F177 is what stood out on this site: an aromatic strand residue with F179 close by, in a patch otherwise crowded with arginines (R11, R119, R123, R129, R150). The target was an N-acetyltransferase domain-containing protein from a candidate-phyla bacterium, and the binder was a 63-residue minibinder. Everything here, structures and outcomes alike, was computed: the calls came from a model's own judgement of the interface, and nothing was measured in a lab.

Target sequence: MTAAVRPRAMRGEQVRLRAFRREDLPRVIAWRRDDELRRGALWSDAPFGAREAQRWLRAVSNGADASRVTLAVERRADGRLVGLTNLTRIDRRAGTAYFGIVIGEKDCWGQGIASESLRLMLRRAAALRLRKVLLEVAADNPRAIELYRRAGFQTEGVLRRQLARPEGFVDVMVMAFFFA

Starting binder, the first baseline: SEEALEDVVNGIWEIYFEALQRQGPSDPAGARRLYFRHVDRLVEERVADRERALSAFRAELNS

Computed backbone of the complex, before any changes:
Amino acid sequence: MTAAVRPRAMRGEQVRLRAFRREDLPRVIAWRRDDELRRGALWSDAPFGAREAQRWLRAVSNGADASRVTLAVERRADGRLVGLTNLTRIDRRAGTAYFGIVIGEKDCWGQGIASESLRLMLRRAAALRLRKVLLEVAADNPRAIELYRRAGFQTEGVLRRQLARPEGFVDVMVMAFFFA
Amino acid sequence: SEEALEDVVNGIWEIYFEALQRQGPSDPAGARRLYFRHVDRLVEERVADRERALSAFRAELNS
């Protein structure tokens, strides 16, 4: 007896989004420890080793947690794990969620992988009947901001001096995409 | 196949997404209802004729 049909993996031309699995964890750990990726993803610098990764995997694999969807970004050409993407703070009453993405494999940057992953996650947000998807992006990340503007995100506001960095404080832009 | 159906569903999505990017359709709520109707039909009927499905959605979306 099978459960009702559920969305599983999603795919576009060059990207497949799938559930995380144990074999992914060494790469996730490496990404979480990389300072450049941490800054771009707005991740904290809290320790992230094998124990934290196992806990994280259990959390993102928890089908009962309706407040988030976290998916592995896989390049279709060779099946390589290249990043992660998510919808978080899903609020079904308000119809809102926050989008996040990290392309952890830097040799895969600039190839449209982030853009296609964003479009697939917006498709997921549509399937969840959300009306608005938000994101936060550091104001000193013009490539990401341009990617989001091209996708149809609009500026909602600025969190002034939100990030403390060694070189000073950085603003965070809040942007949003609307379905209706 | 499941993969063929997924490709058609994504094709419908891309057409809808393109309409949203162009400062939205004149009737966003209507376009949204049309999108769900087409996707739900594809999933229920397991239709995999990509060209027909995409053409049908595009025609209704633009009418």

Helix 1 of the binder supplied most of the contacts, with acids E3, E6, D7 and E14 facing arginines and W13, F17 and L20 covering the greasy part. Helix 2 added P28, R32 and F36. Each mutant below was compared with the baseline of the moment.

### Mutant 1: N10, Q21, R32, F36

With N10->D, Q21->R, R32->E and F36->W made together, the binder was predicted to bind the target far worse, so the baseline stayed. N10 had H-bonded to the target's R123, Q21 to the backbone of R150, and R32 to the backbone of R129 and L130, while F36 packed on A126 and R129. The model found no placement it trusted for the mutant, so there were no new contacts to read. Charge alone didn't explain it, since new acids near arginines should have been welcome; losing R32's long, H-bonding side chain may have mattered.

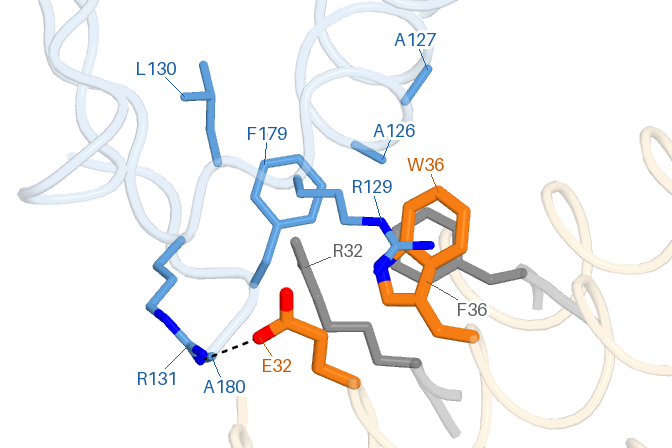
Close-up of R32->E and F36->W (old gray, new orange), with target residues A126, A127, R129, L130, R131, F179 and A180 in blue. These views use one predicted model apiece and draw its polar contacts as dashes; the discussion ignores those that don't recur across predictions.

### Mutant 2: E14, R32

Due to E14->F and R32->K, the interaction was predicted to be badly undermined, and the baseline was kept. E14, on helix 1, had made a salt bridge with the target's R119. R32, on helix 2, had H-bonded to the backbone of R129 and L130. The mutant's pose was too uncertain to show what replaced either contact. Phenylalanine carries no charge, so a lost salt bridge was a plausible part of the cost, though the two changes weren't separated.

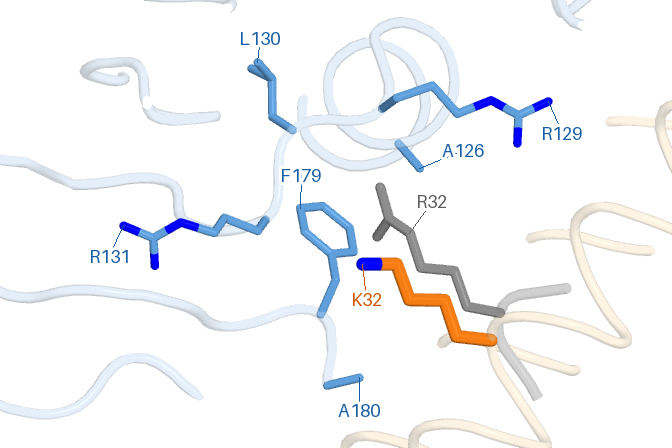
Close-up of R32->K, with target residues A126, R129, L130, R131, F179 and A180.

### Mutant 3: E14, Q21, P28, A29

My comment on E14->I, Q21->M, P28->L and A29->H: as a set they seemed to hurt binding in the model, plainly but not drastically. The baseline stood. I14 packed on the target's R119 where E14 had made a salt bridge, and M21 packed on A151 where Q21 had H-bonded to the backbone of R150. P28 had packed on A180; L28 only grazed F179. H29 brushed A180, where A29 had touched nothing steadily, and W13 gained packing on A126. The likely problem was polar contacts traded for greasy ones beside arginines.

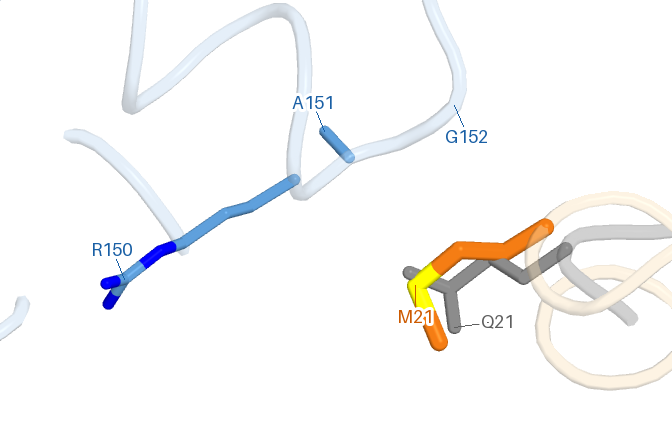
Close-up of Q21->M, with target residues R150, A151 and G152.

### Mutant 4: Y16, R32, H38, S63

The predicted interaction between the target and the Y16->F, R32->A, H38->E, S63->D variant suffered heavily, so none of it was carried forward. Y16 had made only light contact with the target's F179, and H38 and S63 had no steady contact. R32 was the one with something to lose: its H-bonds to the backbone of R129 and L130. Alanine has no polar side chain to make them, which may have contributed, but the model offered no reliable pose to check that against.

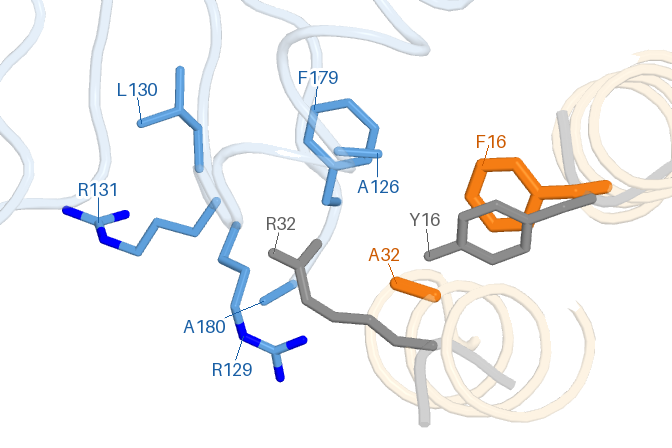
Close-up of R32->A and Y16->F, with target residues A126, R129, L130, R131, F179 and A180.

### Mutant 5: L20, R32

I evaluated L20->M with R32->I. This binder was predicted to bind about as strongly as the baseline, which was therefore left unchanged. M20 only skimmed the target's F179, where L20 had packed on F177 and F179. I32 lightly touched A126 and F179 in place of R32's H-bonds to the backbone of R129 and L130. Elsewhere, W13 gained packing on A126, E14 on R119 and Q21 on A151. Those gains may have offset the losses, so R32's H-bonds didn't look strictly essential here.

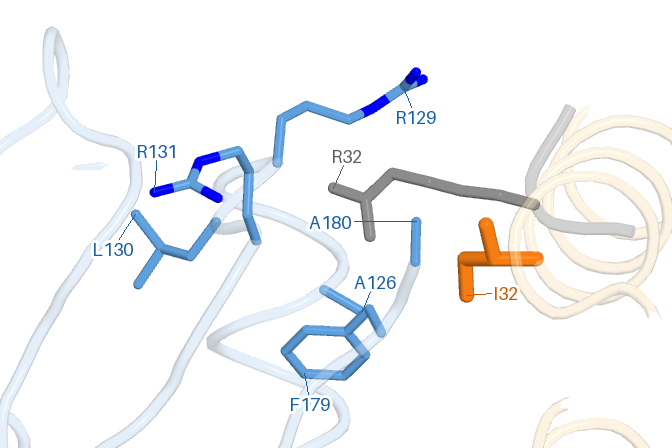
Close-up of R32->I, with target residues A126, R129, L130, R131, F179 and A180.

### Mutant 6: D7, W13, Q21, A29

Swapping in D7->V, W13->Y, Q21->S and A29->D left a far weaker predicted binder of the target, and the baseline held. D7 had made a salt bridge with the target's R11. W13 had H-bonded to the backbone of R119 and packed on R119, L122, R123 and F179. Q21 had H-bonded to the backbone of R150, while A29 had no steady contact. No dependable pose came out. Tyrosine is smaller than tryptophan and probably covered less of that surface, but valine's missing charge at position 7 was just as fair a suspect.

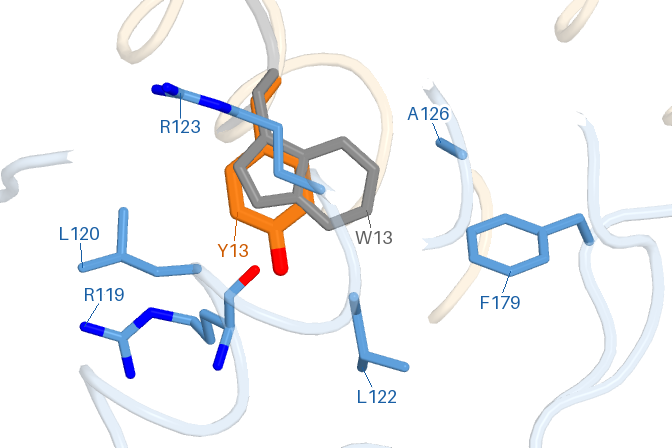
Close-up of W13->Y laid onto the earlier design's pose, with target residues R119, L120, L122, R123, A126 and F179.

### Mutant 7: N10, W13, F17, Q21

With N10->L, W13->Y, F17->W and Q21->S in place, the model expected the binder to bind the target far worse. The baseline didn't move. N10 had H-bonded to the target's R123, and Q21 to the backbone of R150. W13 had covered R119, L122, R123 and F179, and F17 had packed on R119, L122, A151 and F177. The new arrangement couldn't be read with any confidence. Changing the size of two neighboring aromatics at once may have spoiled their fit, though the polar losses could have counted too.

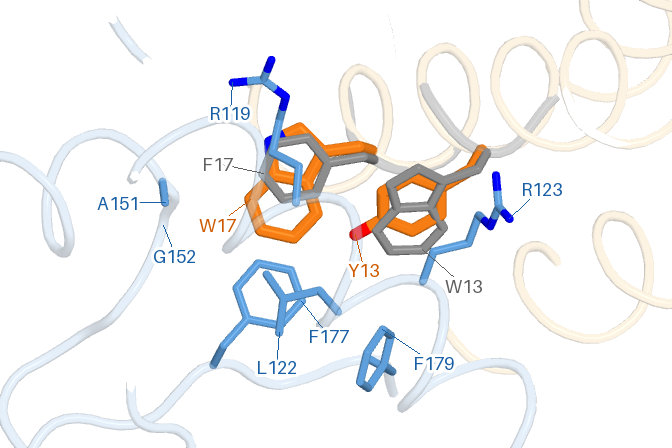
Close-up of W13->Y and F17->W laid onto the earlier design's pose, with target residues R119, L122, R123, A151, G152, F177 and F179.

### Mutant 8: D7, E14, Y16, Q21

Due to D7->N, E14->D, Y16->R and Q21->D, the predicted interaction was severely undermined, and the baseline stayed put. D7 and E14 had made salt bridges with the target's R11 and R119. Y16 had just touched F179, and Q21 had H-bonded to the backbone of R150. The model couldn't settle the mutant on the surface. Asparagine kept D7's approximate size but dropped its charge, a likely handicap opposite an arginine; the other three changes can't be cleared or blamed.

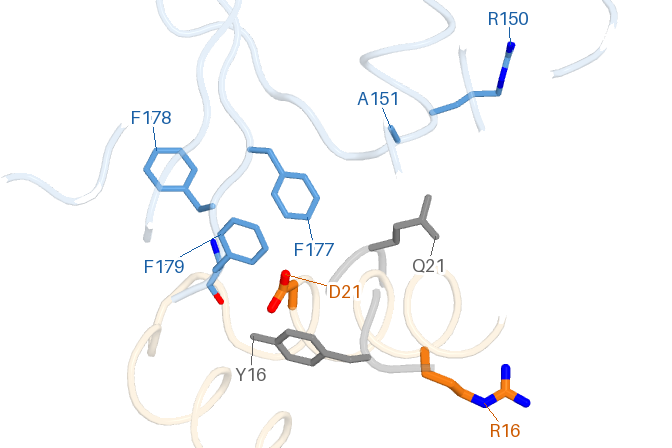
Close-up of Q21->D and Y16->R laid onto the earlier design's pose, with target residues R150, A151, F177, F178 and F179.

### Mutant 9: N10, Q21, R32, V39

Comment on N10->D, Q21->R, R32->E and V39->F: together they seemed to hurt binding badly, by the model's estimate. The baseline remained. The first three had already appeared together in mutant 1, and they put the same H-bonds at stake: N10 to the target's R123, Q21 to the backbone of R150, R32 to the backbone of R129 and L130. V39, on helix 2, had no steady contact. Again there was no trustworthy pose. The shared trio was the natural suspect, but nothing showed which member mattered.

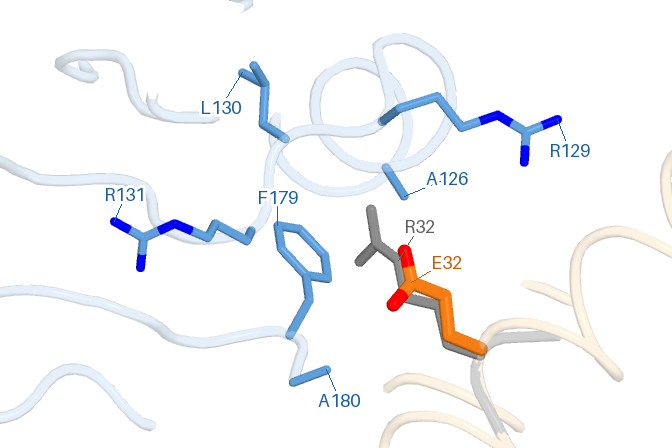
Close-up of R32->E laid onto the earlier design's pose, with target residues A126, R129, L130, R131, F179 and A180.

### Mutant 10: E6, R32, Y35, D40

The predicted interaction between the target and the E6->L, R32->I, Y35->T, D40->E variant suffered greatly, leaving the baseline as it was. E6 had H-bonded to the target's backbone at R11 and made a salt bridge with R123. R32 had its usual H-bonds to the backbone of R129 and L130, Y35 lightly touched R123 and A126, and D40 touched nothing steadily. The mutant's contacts couldn't be resolved. R32->I had been tolerated in mutant 5, so E6's lost charge looked like a better candidate, without being proven.

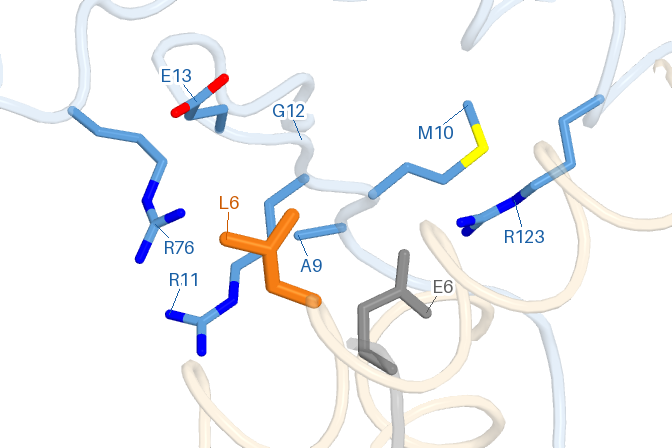
Close-up of E6->L laid onto the earlier design's pose, with target residues A9, M10, R11, G12, E13, R76 and R123.

### Mutant 11: V9, V47

I evaluated V9->L with V47->N. This binder was predicted to bind more strongly than the baseline, so both changes were carried forward. The contacts said little about why. On helix 1, L9 grazed the target's R123 just as V9 had, and position 47, in a loop, had no steady contact before or after. The one visible gain was E6 packing on M10. Leucine's slightly larger side chain may have helped helix 1 sit well, but that was a guess.

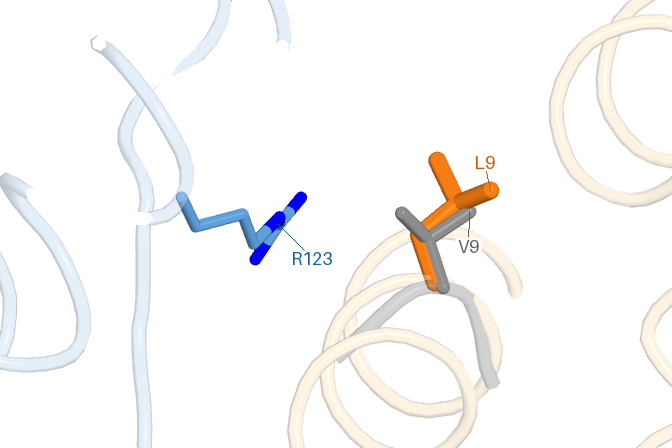
Close-up of V9->L, with target residue R123.

### Mutant 12: Q21, Q23

Swapping in Q21->R and Q23->G left a stronger predicted binder of the target, and both joined the baseline. R21 kept the H-bond to the backbone of the target's R150 and also packed on R150 and A151. G23, in the loop after helix 1, had no steady contact, like Q23 before it. E6 lost its packing on M10. Arginine's longer side chain probably paid for itself through the extra packing, despite the like charge of R150, although Q23->G could have contributed.

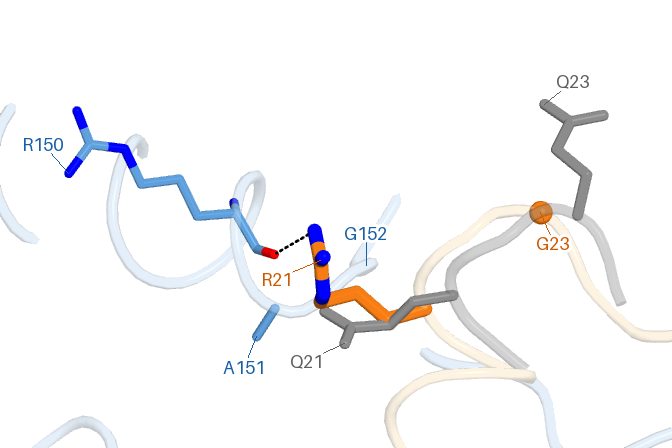
Close-up of Q21->R and Q23->G, with target residues R150, A151 and G152.

### Mutant 13: E6, Y16

With E6->Y and Y16->W, the binder was predicted to bind the target worse, and the baseline was kept. On paper the contacts looked rich. Y6 H-bonded to the backbone of the target's R11 and to R123, and packed on both. W16 packed on F179, which Y16 had only touched. W13 also gained packing on A126, and R32 on A180. What went missing was E6's salt bridge with R123, and tyrosine's lack of negative charge may have outweighed the added packing.

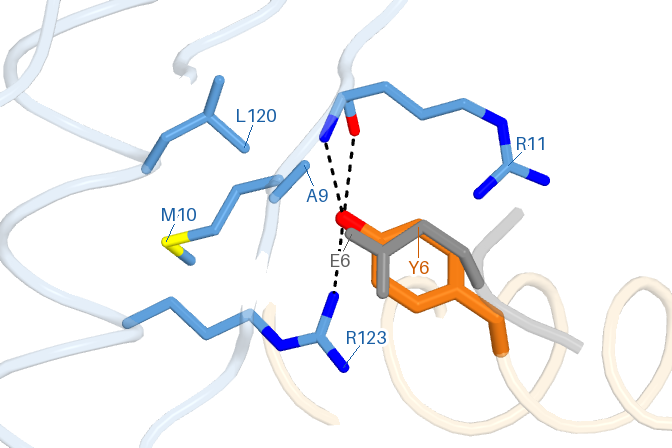
Close-up of E6->Y, with target residues A9, M10, R11, L120 and R123.

### Mutant 14: D7, L9, E14, F36

Due to D7->V, L9->V, E14->R and F36->V, the interaction was predicted to be profoundly undermined, so the baseline didn't change. D7 had made a salt bridge with the target's R11. E14 had both packed on R119 and made a salt bridge with it. F36 had packed on A126 and R129, and L9 had brushed R123. No pose was firm enough to interpret. Arginine at position 14 would have put like charge against R119, a probable source of repulsion, with three other changes muddying the picture.

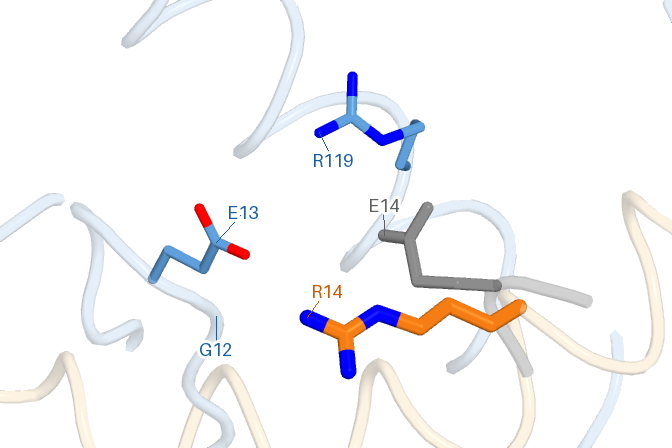
Close-up of E14->R laid onto the earlier design's pose, with target residues G12, E13 and R119.

### Mutant 15: L9, Y35

Comment on L9->V and Y35->F: the pair seemed to hurt binding a great deal in the model, and the baseline stood. The contacts didn't account for it. V9 still grazed the target's R123; F35 still touched A126 but no longer R123. There were even gains: E3's backbone H-bonded to R11, R32 packed on R129, and F36 packed on A127. Losing tyrosine's hydroxyl may have cost something, but so may undoing the earlier V9->L.

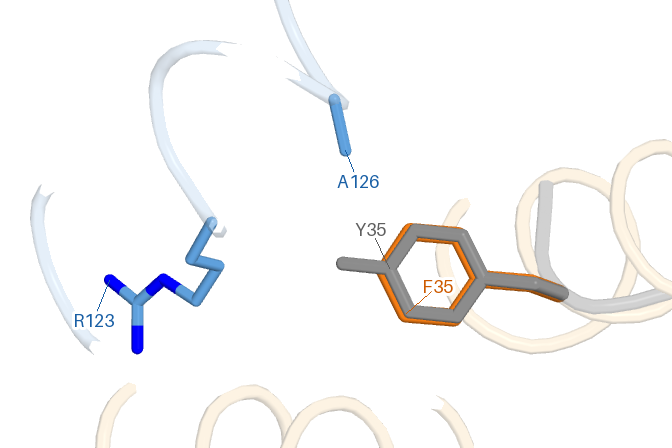
Close-up of Y35->F, with target residues R123 and A126.

### Mutant 16: L9, S26, R32, Y35

The predicted interaction between the target and the L9->V, S26->D, R32->P, Y35->F variant suffered very badly, and the baseline was retained. It contained the whole pair from mutant 15, which had already done poorly without help. R32 had H-bonded to the backbone of the target's R129 and L130, and S26, in the loop, had no steady contact. The model gave no believable pose. Proline has no polar side chain to replace those H-bonds and often disrupts helices, so it probably didn't help.

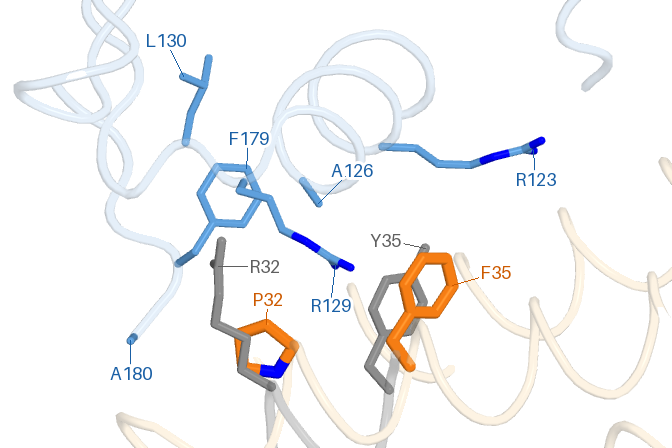
Close-up of R32->P and Y35->F, with target residues R123, A126, R129, L130, F179 and A180.

### Mutant 17: V8, P25, F36, R52

I evaluated V8->A, P25->L, F36->Q and R52->A. This binder was predicted to bind more strongly than the baseline, and all four changes were adopted. Only position 36 met the target: F36 had packed on A126 and R129, while Q36 just touched R129. E6 gained packing on M10 and R11, and N10 on R123. In exchange, R21 stopped packing on R150, P28 on A180, and R32 lost its H-bond to the backbone of R129. The stronger helix 1 contacts may have outweighed those losses, but no single change could be credited.

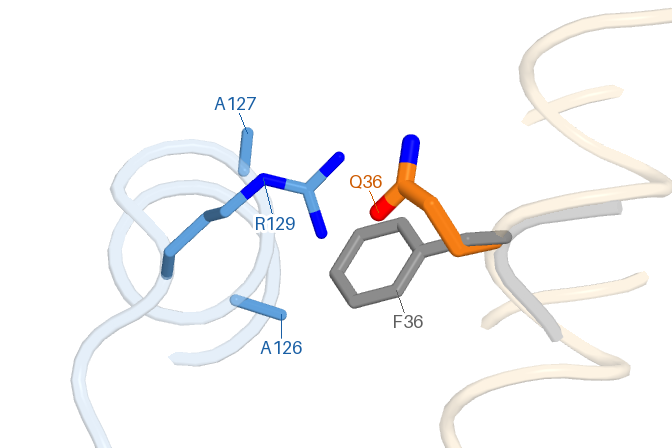
Close-up of F36->Q, with target residues A126, A127 and R129.

### Where it ended up

Mutant 17 was the best design overall, predicted to bind far better than the start. It carried V8->A, V9->L, Q21->R, Q23->G, P25->L, F36->Q, V47->N and R52->A.

Final binder: SEEALEDALNGIWEIYFEALRRGGLSDPAGARRLYQRHVDRLVEERNADREAALSAFRAELNS

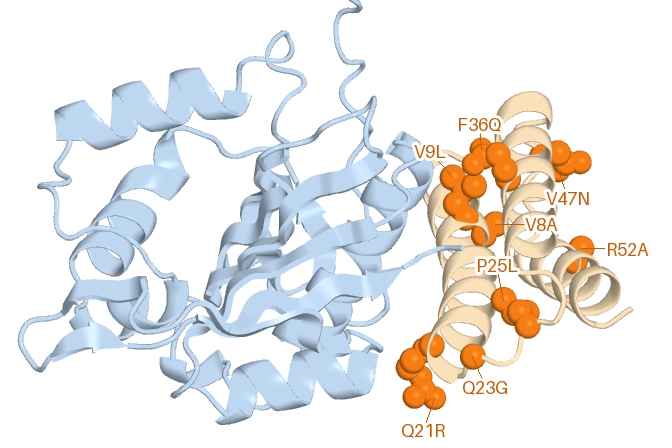
The whole final complex, target pale blue and binder pale orange, with the side chains that differ from the start as orange spheres.

### What this target wanted from a binder

The predictions favored a helix 1 with acids facing the target's arginines: E3 and D7 at R11, E6 at R11 and R123, E14 at R119. Every replacement tried at E6, D7 or E14 sat in a weaker mutant, though always alongside other changes. Next to them, N10 suited R123 as a polar partner.

The greasy center favored W13 across R119, L122, R123 and F179, with F17 and L20 on F177. Tyrosine at 13 and tryptophan at 17 appeared only in much weaker sets; methionine at 20 was tolerated once. At 21, a long arginine looked useful over R150 and A151, but it also appeared in two poor sets.

On helix 2, R32 was worth keeping for its H-bonds to the target's backbone, though isoleucine held even once. Y35 was best left alone, and F36 could become glutamine in the right company. The things to avoid were greasy or positive side chains in place of the helix 1 acids, and undoing L9 together with Y35.